Client: The target is the copper tolerance protein, with this sequence: MSVSMNHQLENKMKTIKLALALAALSIAPAIAHDQHGHETFSAGEPGDPKKPARTVEIAMSEMSYEPSNITVERGEQIRFVLRNSGKEDHEFLLATTKENLEHAEVMKKHPHMEHDDPNGVRLAPSKTAEILWKFSKAGTFEFSCLIPDHRDYGMVGHVTVK

The starting nanobody, numbered sequentially along its chain, is: QVQLVESGGGSVQPGESLRLSCQASGRVPTLKRMAWYRQAPGKQRELVARINYYGQAIYGDSAWGRFTISRDNTRNTVYLQMTSLNVEDTAVYYCNGAQRNEEDPGGYYEYWGRGTQVTVSS

Predicted structure:
Amino acid sequence: MSVSMNHQLENKMKTIKLALALAALSIAPAIAHDQHGHETFSAGEPGDPKKPARTVEIAMSEMSYEPSNITVERGEQIRFVLRNSGKEDHEFLLATTKENLEHAEVMKKHPHMEHDDPNGVRLAPSKTAEILWKFSKAGTFEFSCLIPDHRDYGMVGHVTVK
Amino acid sequence: QVQLVESGGGSVQPGESLRLSCQASGRVPTLKRMAWYRQAPGKQRELVARINYYGQAIYGDSAWGRFTISRDNTRNTVYLQMTSLNVEDTAVYYCNGAQRNEEDPGGYYEYWGRGTQVTVSS
Repeated sequence: MSVSMNHQLENKMKTIKLALALAALSIAPAIAHDQHGHETFSAGEPGDPKKPARTVEIAMSEMSYEPSNITVERGEQIRFVLRNSGKEDHEFLLATTKENLEHAEVMKKHPHMEHDDPNGVRLAPSKTAEILWKFSKAGTFEFSCLIPDHRDYGMVGHVTVK
Repeated sequence: QVQLVESGGGSVQPGESLRLSCQASGRVPTLKRMAWYRQAPGKQRELVARINYYGQAIYGDSAWGRFTISRDNTRNTVYLQMTSLNVEDTAVYYCNGAQRNEEDPGGYYEYWGRGTQVTVSS
């Protein structure tokens, strides 16, 4: 059978591809769920600087954001321009309400901890930050300041993704 | 062991542009943050801009609107595009890089370049 070698190789490659696909399906969820520093975000994903974005300016001040309520379309890329016009450090952390409440408890224990997470920033007075974010998932998400007590004092806002 | 080397400084006239570059070399760890600071004669060093590994940037008041920070993680390089320069931008510009301290949650080890002079003369 003069084609037998090529058929056997093709079948082995097809079998390997199928097995790898099944293994990826059974392994990837476990790795993604348990990894420290996991790359998946509830509120969407980091934006692509090579693609267009709508700019949304947010002023941060003592215990508030202006605006505090933002509506975006699913799949829309937003360039947040954040300005701290207050006298204290403030944060902008974009996640679910549940995630931000859980993170706030960690911050009570470790108030000096800084993270370089794609979904947020801590800003000193008179600083401006840019966060490029793609809202790939519909729902209502929160942005809040998790410096201890600030969210409890009302430093919280929402993004509604239609 | 990590060396940060700035380039692109020089003398320009008001209104002109410059692009600074800073490349980390040696046994370069993952630099979670890279930044540009500047110090003018008689003034304290100030943050110009900082960018984290994910491309999120923070700007000081003097830089916002005129300067853009960016980085290339594969080349361990940070850039500062400066436009609409004025005489108040005359300073030594320093590159800064920060590596996480794995033994101190939330802590960083910092590395500094020697600086590059930017002079804007009217």

Consultant: Every structure and binding outcome here is computed, and none has been checked by experiment.

Client: What verdict would you give Y54→F, Q99→D and G106→D together for binding the target?

Consultant: Unfavourable; predicted binding goes down. In CDR2, F54 keeps the tyrosine's packing on target D116 and P118 and adds D117. In CDR3, position 99 has no stable contact either way, while D106 reaches target H112 and hydrogen-bonds to the M113 backbone. These gains don't explain the decline, and no single edit can be blamed.

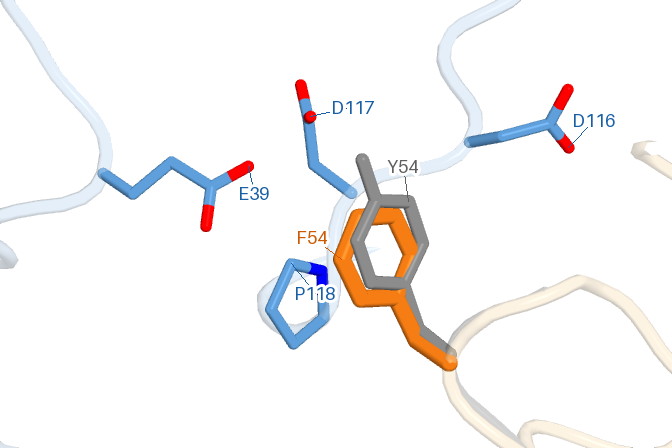
Y54→F beside target E39, D116, D117 and P118, with the old side chain gray, the new one orange and target residues blue. Each close-up shows one of several predicted models, with close polar atoms joined by dashes; the description keeps to bonds found in a majority of the models.

Client: Might the I58→V variant be expected to bind more poorly?

Consultant: No; binding should be similar. This CDR2 isoleucine lies against target V121, L123 and K127. Valine, one carbon shorter, loses V121 but keeps the other two, which apparently suffices. The starting design remains the baseline.

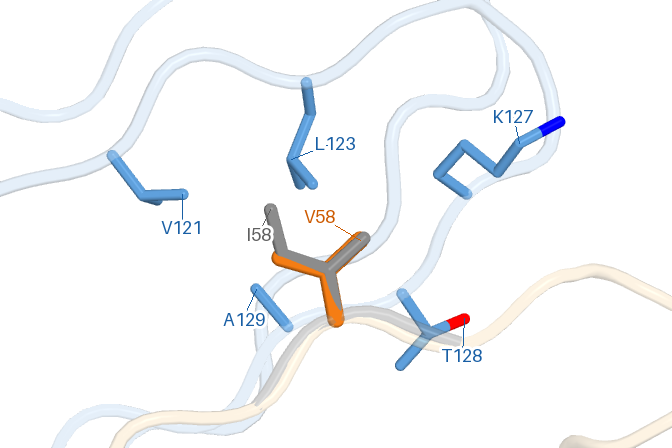
I58→V with target V121, L123, K127, T128 and A129.

Client: Consider A98→R. Does it raise, lower or preserve binding?

Consultant: It lowers predicted binding sharply. The CDR3 alanine makes no lasting contact, whereas arginine forms a salt bridge with target E114. But the pose shifts, and binder R33 in CDR1 loses its packing and salt bridge with target D116. The new charge pair seems to come at the cost of a more valuable one.

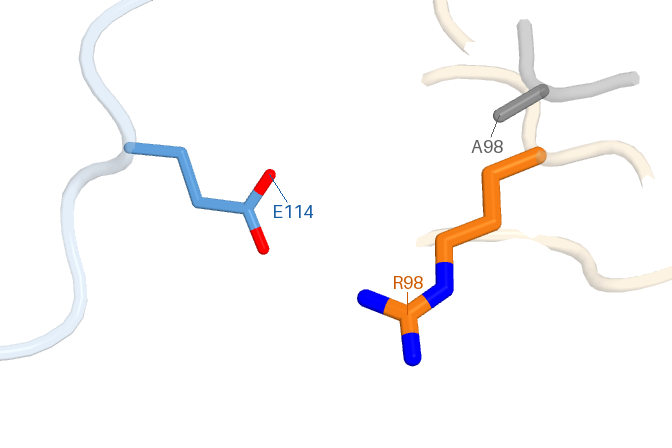
A98→R with target E114.

Client: Does Y54→G give better affinity than the baseline?

Consultant: No, far poorer predicted affinity. The tyrosine rests on target D116 and P118; with glycine, no reliable pose emerges. Removing the whole side chain, right beside binder G55, may leave the CDR2 turn too flexible.

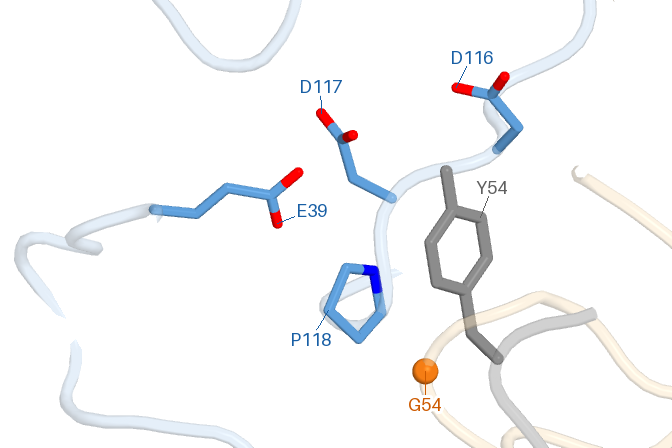
Y54→G with target E39, D116, D117 and P118.

Client: Does Q56→V hurt binding?

Consultant: No, it is predicted to help. The CDR2 glutamine touches target P118 and hydrogen-bonds to its backbone. Valine gives up that bond but nestles against P118, V121 and I131, a nonpolar patch that plausibly prefers a compact hydrophobic side chain. As the pose adjusts, binder N52 gains a hydrogen bond to the target's D117 backbone, and binder K32 meets D116. This variant becomes the baseline.

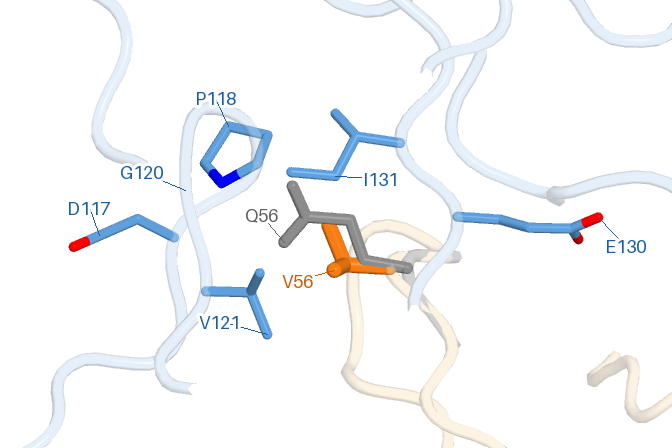
Q56→V with target D117, P118, G120, V121, E130 and I131.

Client: With V56 in place, what is your verdict on A98→R?

Consultant: Strongly unfavourable; modelled binding drops a long way. This time arginine finds no stable partner, and target D116 loses its packing with binder K32, its salt bridge with R33 and its hydrogen bond with Y108. On both backgrounds, a long, charged residue here appears to disturb the grip on D116.

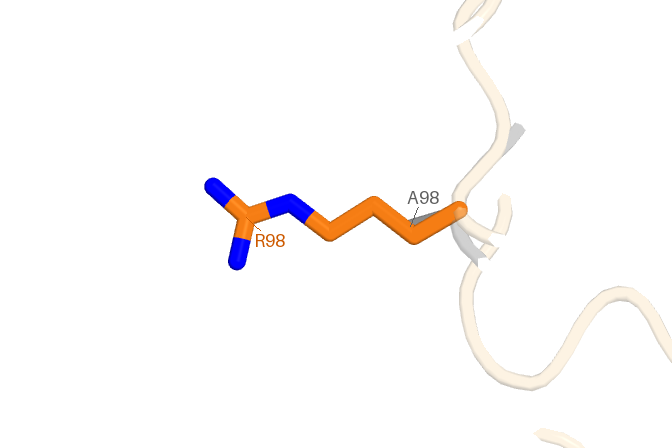
A98→R, with no target residue near enough to draw.

Client: Would you expect the E110→Y variant to bind more poorly?

Consultant: Yes, poorer binding is expected. Neither residue at this CDR3 position holds a steady contact with the target. The pose moves somewhat, but the contacts offer no explanation.

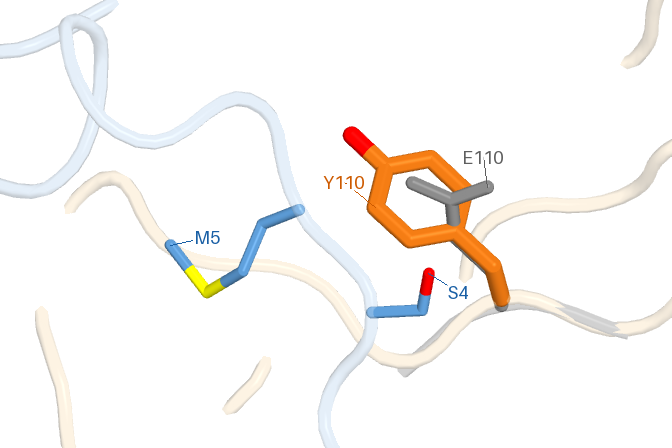
E110→Y with target S4 and M5.

Client: Take Y54→F, A57→P and I58→V together. Do they raise, lower or preserve binding?

Consultant: They lower it greatly in the prediction. F54 adds target E39 to its contacts, P57 keeps the alanine's backbone hydrogen bond with target E130 and packs against it, and V58 loses target V121. The binder adopts a different pose. Proline may constrain the CDR2 backbone where it pairs with a target strand, but this variant doesn't isolate it.

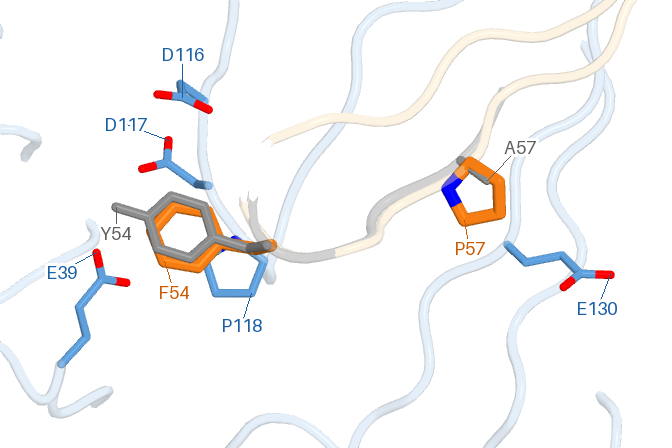
Y54→F and A57→P with target E39, D116, D117, P118 and E130.

Client: Does G106→V improve on the baseline's affinity?

Consultant: No, predicted affinity is about equal. Glycine only grazes target M113, while valine packs against it. That hydrophobic contact seems to add little, so the baseline stands.

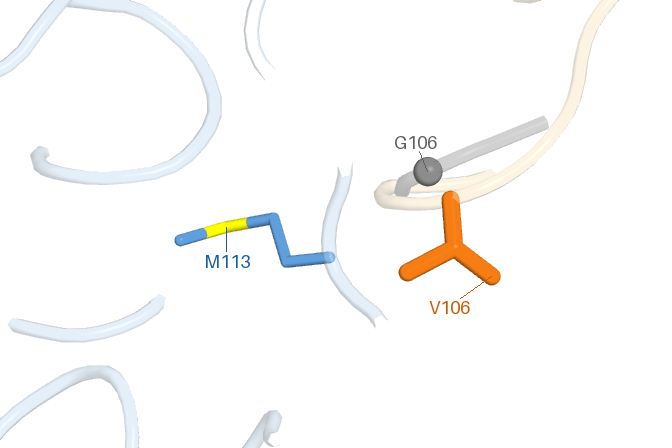
G106→V with target M113.

Client: Do N52→S, Y54→W and G55→D together hurt binding?

Consultant: No, computed binding is essentially unchanged. The shorter S52 loses the hydrogen bond to the target's D117 backbone. W54 stays on target D117 and P118 but leaves D116, and D55, like the glycine, merely brushes target E130. This CDR2 turn seems fairly tolerant, though the edits could offset one another. None is kept.

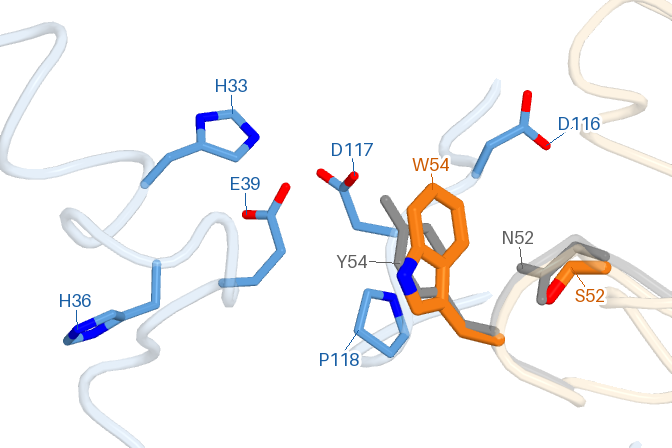
Y54→W and N52→S with target H33, H36, E39, D116, D117 and P118.

Client: How would you judge A57→L, G106→D and G107→R as a set?

Consultant: Favourable; predicted binding goes up. L57 retains the backbone hydrogen bond with target E130 and adds side-chain packing there. D106 trades glycine's faint touch on target M113 for packing and a hydrogen bond with H110. R107 sits near target K14, a pairing of like charges that is unlikely to help in itself.

Elsewhere, binder R100 gains a salt bridge with target D116 and binder P105 settles against H110. Binder R33 moves its packing from D116 to E114, and I58 leaves target K127. Closer CDR3 engagement with the target's loop may be the benefit, but the credit can't be divided. All three edits enter the baseline.

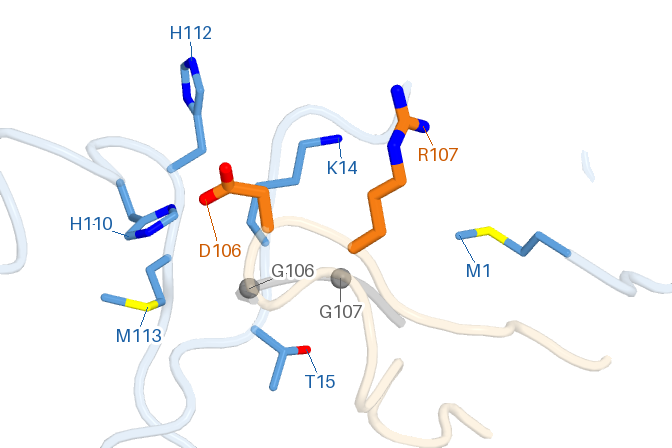
G106→D and G107→R with target M1, K14, T15, H110, H112 and M113.

Client: Might a variant with R33→E, I58→P and Y109→R bind more poorly?

Consultant: Yes, far poorer binding is expected, and no dependable pose is found. In the baseline, R33 forms salt bridges with target E114 and D116, which glutamate would probably repel. I58 covers target V121 and L123, and proline could distort the backbone there. Y109 has no steady contact to lose. The first two edits are plausible culprits, but neither is isolated.

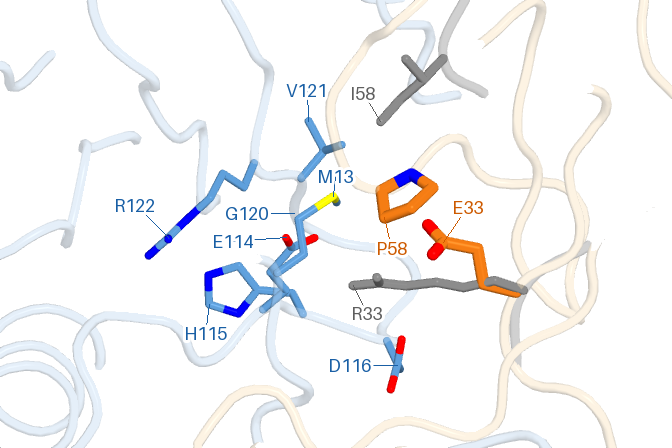
I58→P and R33→E, laid onto the baseline's pose, with target M13, E114, H115, D116, G120, V121 and R122.

Client: Consider R33→Y, E110→G and Y111→F. Which way does binding move?

Consultant: Down, according to the prediction. Y33 makes no stable contact, so the arginine's salt bridges to target E114 and D116 disappear. In CDR3, G110 loses only a glancing touch on target V3, and position 111 stays out of contact. The missing positive charge is the likeliest cause, though the other edits may contribute.

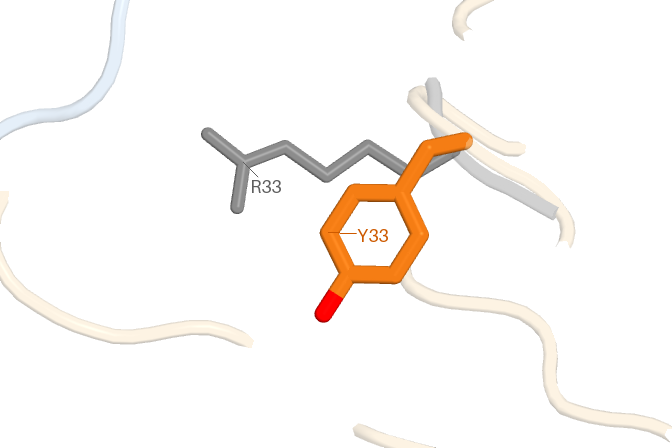
R33→Y, with no target residue close enough to show.

Client: Do Y54→A, D106→E and R107→T give better affinity than the baseline?

Consultant: No, about equal affinity is predicted. Y54 touches target I31, D116, D117 and P118, and alanine keeps only P118. E106 exchanges the hydrogen bond with target H110 for one to the H112 backbone, packing on both histidines and M113. T107 removes the like-charge pairing with target K14. Gains may balance losses, but the ring at binder position 54 looks dispensable in this setting. The baseline stays.

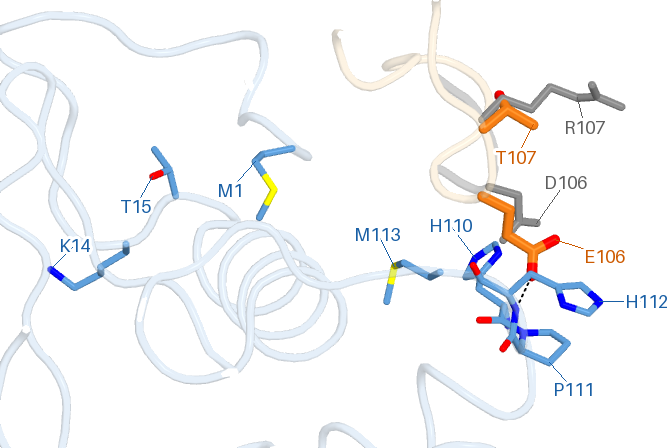
D106→E and R107→T with target M1, K14, T15, H110, P111, H112 and M113.

Client: Does combining Y54→F, R107→Y and E110→D hurt binding?

Consultant: No, modelled binding hardly changes. F54 keeps target D116, D117 and P118, swapping I31 for E39. Y107 rests on target N11 instead of facing K14, and D110 loses the faint contact with target V3. Again, removing the like charge brings no net gain, and these edits aren't carried forward.

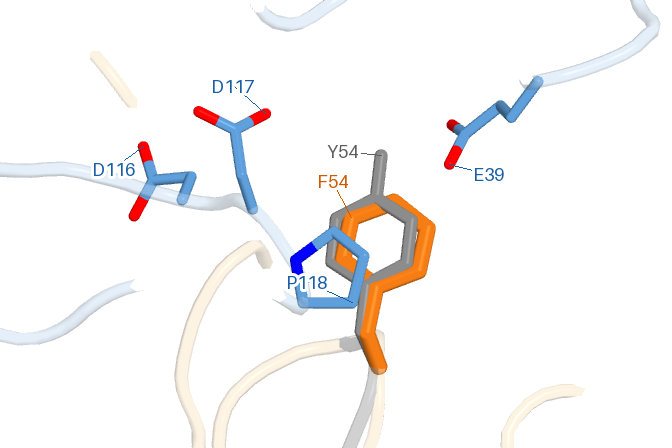
Y54→F with target E39, D116, D117 and P118.

Client: What verdict would you give Y59→R?

Consultant: Unfavourable; predicted binding falls. Arginine preserves this CDR2 position's backbone hydrogen bond with target T128 and adds a salt bridge to E130. However, the binder's framework residue W64 loses its packing on target V81 and E130. An exposed salt bridge is probably poor compensation for that aromatic contact.

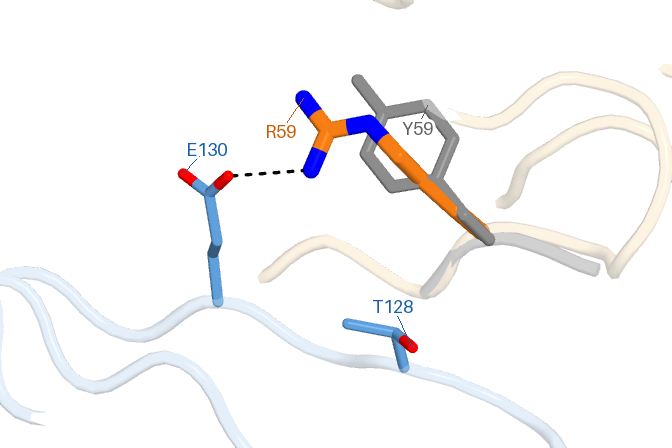
Y59→R with target T128 and E130.

Client: Should we expect poorer binding from V56→E, Y59→T and D106→L?

Consultant: Yes, much poorer binding is expected, with no credible pose to inspect. E56 would put a charge where valine meets target P118, V121 and I131. T59 removes the ring from a residue whose backbone pairs with target T128, and L106 cannot make aspartate's side-chain hydrogen bond to target H110. Any of these could contribute.

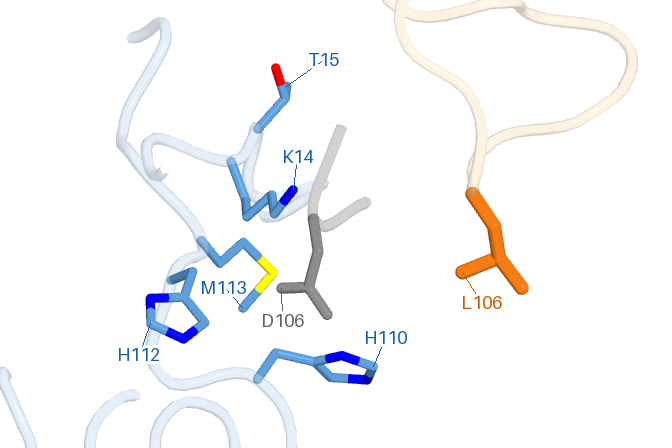
D106→L, laid onto the baseline's pose, with target K14, T15, H110, H112 and M113.

Client: Which design is best overall?

Consultant: The one carrying Q56→V, A57→L, G106→D and G107→R. It is predicted to bind far better than the start, with a confidently modelled interface.

Its sequence is: QVQLVESGGGSVQPGESLRLSCQASGRVPTLKRMAWYRQAPGKQRELVARINYYGVLIYGDSAWGRFTISRDNTRNTVYLQMTSLNVEDTAVYYCNGAQRNEEDPDRYYEYWGRGTQVTVSS

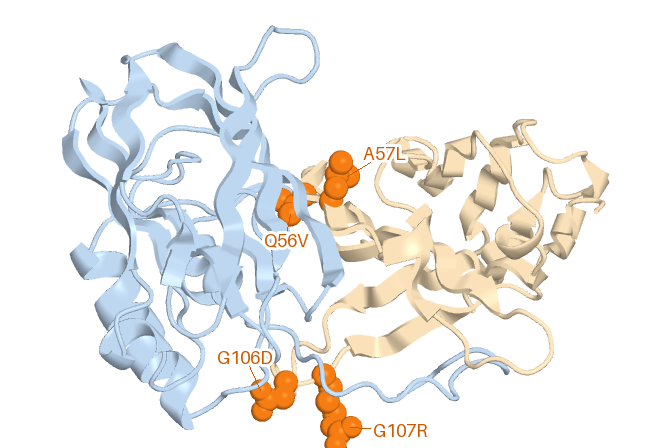
The whole final complex, with the target pale blue, the binder pale orange and side chains that differ from the start as orange spheres.

Client: So what does this target want from a binder?

Consultant: The predictions favour positive charge and hydrogen-bond donors around the target's acidic loop. Binder R33 bridges to both E114 and D116, R50 pairs with E114, and R100 and Y108 hold D116.

They also favour hydrophobic side chains along the target's strands. Valine at binder position 56, against target P118, V121 and I131, is the only gain traced to a single edit. Binder position 58 takes isoleucine or valine, L57 and Y59 pair through their backbones with target E130 and T128, and binder W64 covers target V81.

There is more freedom at binder position 54, where phenylalanine, tryptophan and alanine each appear in variants with unchanged predicted binding. Position 106 accommodates an acidic residue near the target's histidines, and position 107 shows no clear preference.

The predictions argue against glycine at binder position 54, arginine at 59 or 98, and tyrosine at 110. Replacing R33, charging position 56 and putting proline at 57 or 58 also look risky, though that evidence comes only from combined edits. Above all, avoid adding a salt bridge that displaces the existing contacts with target D116 or V81.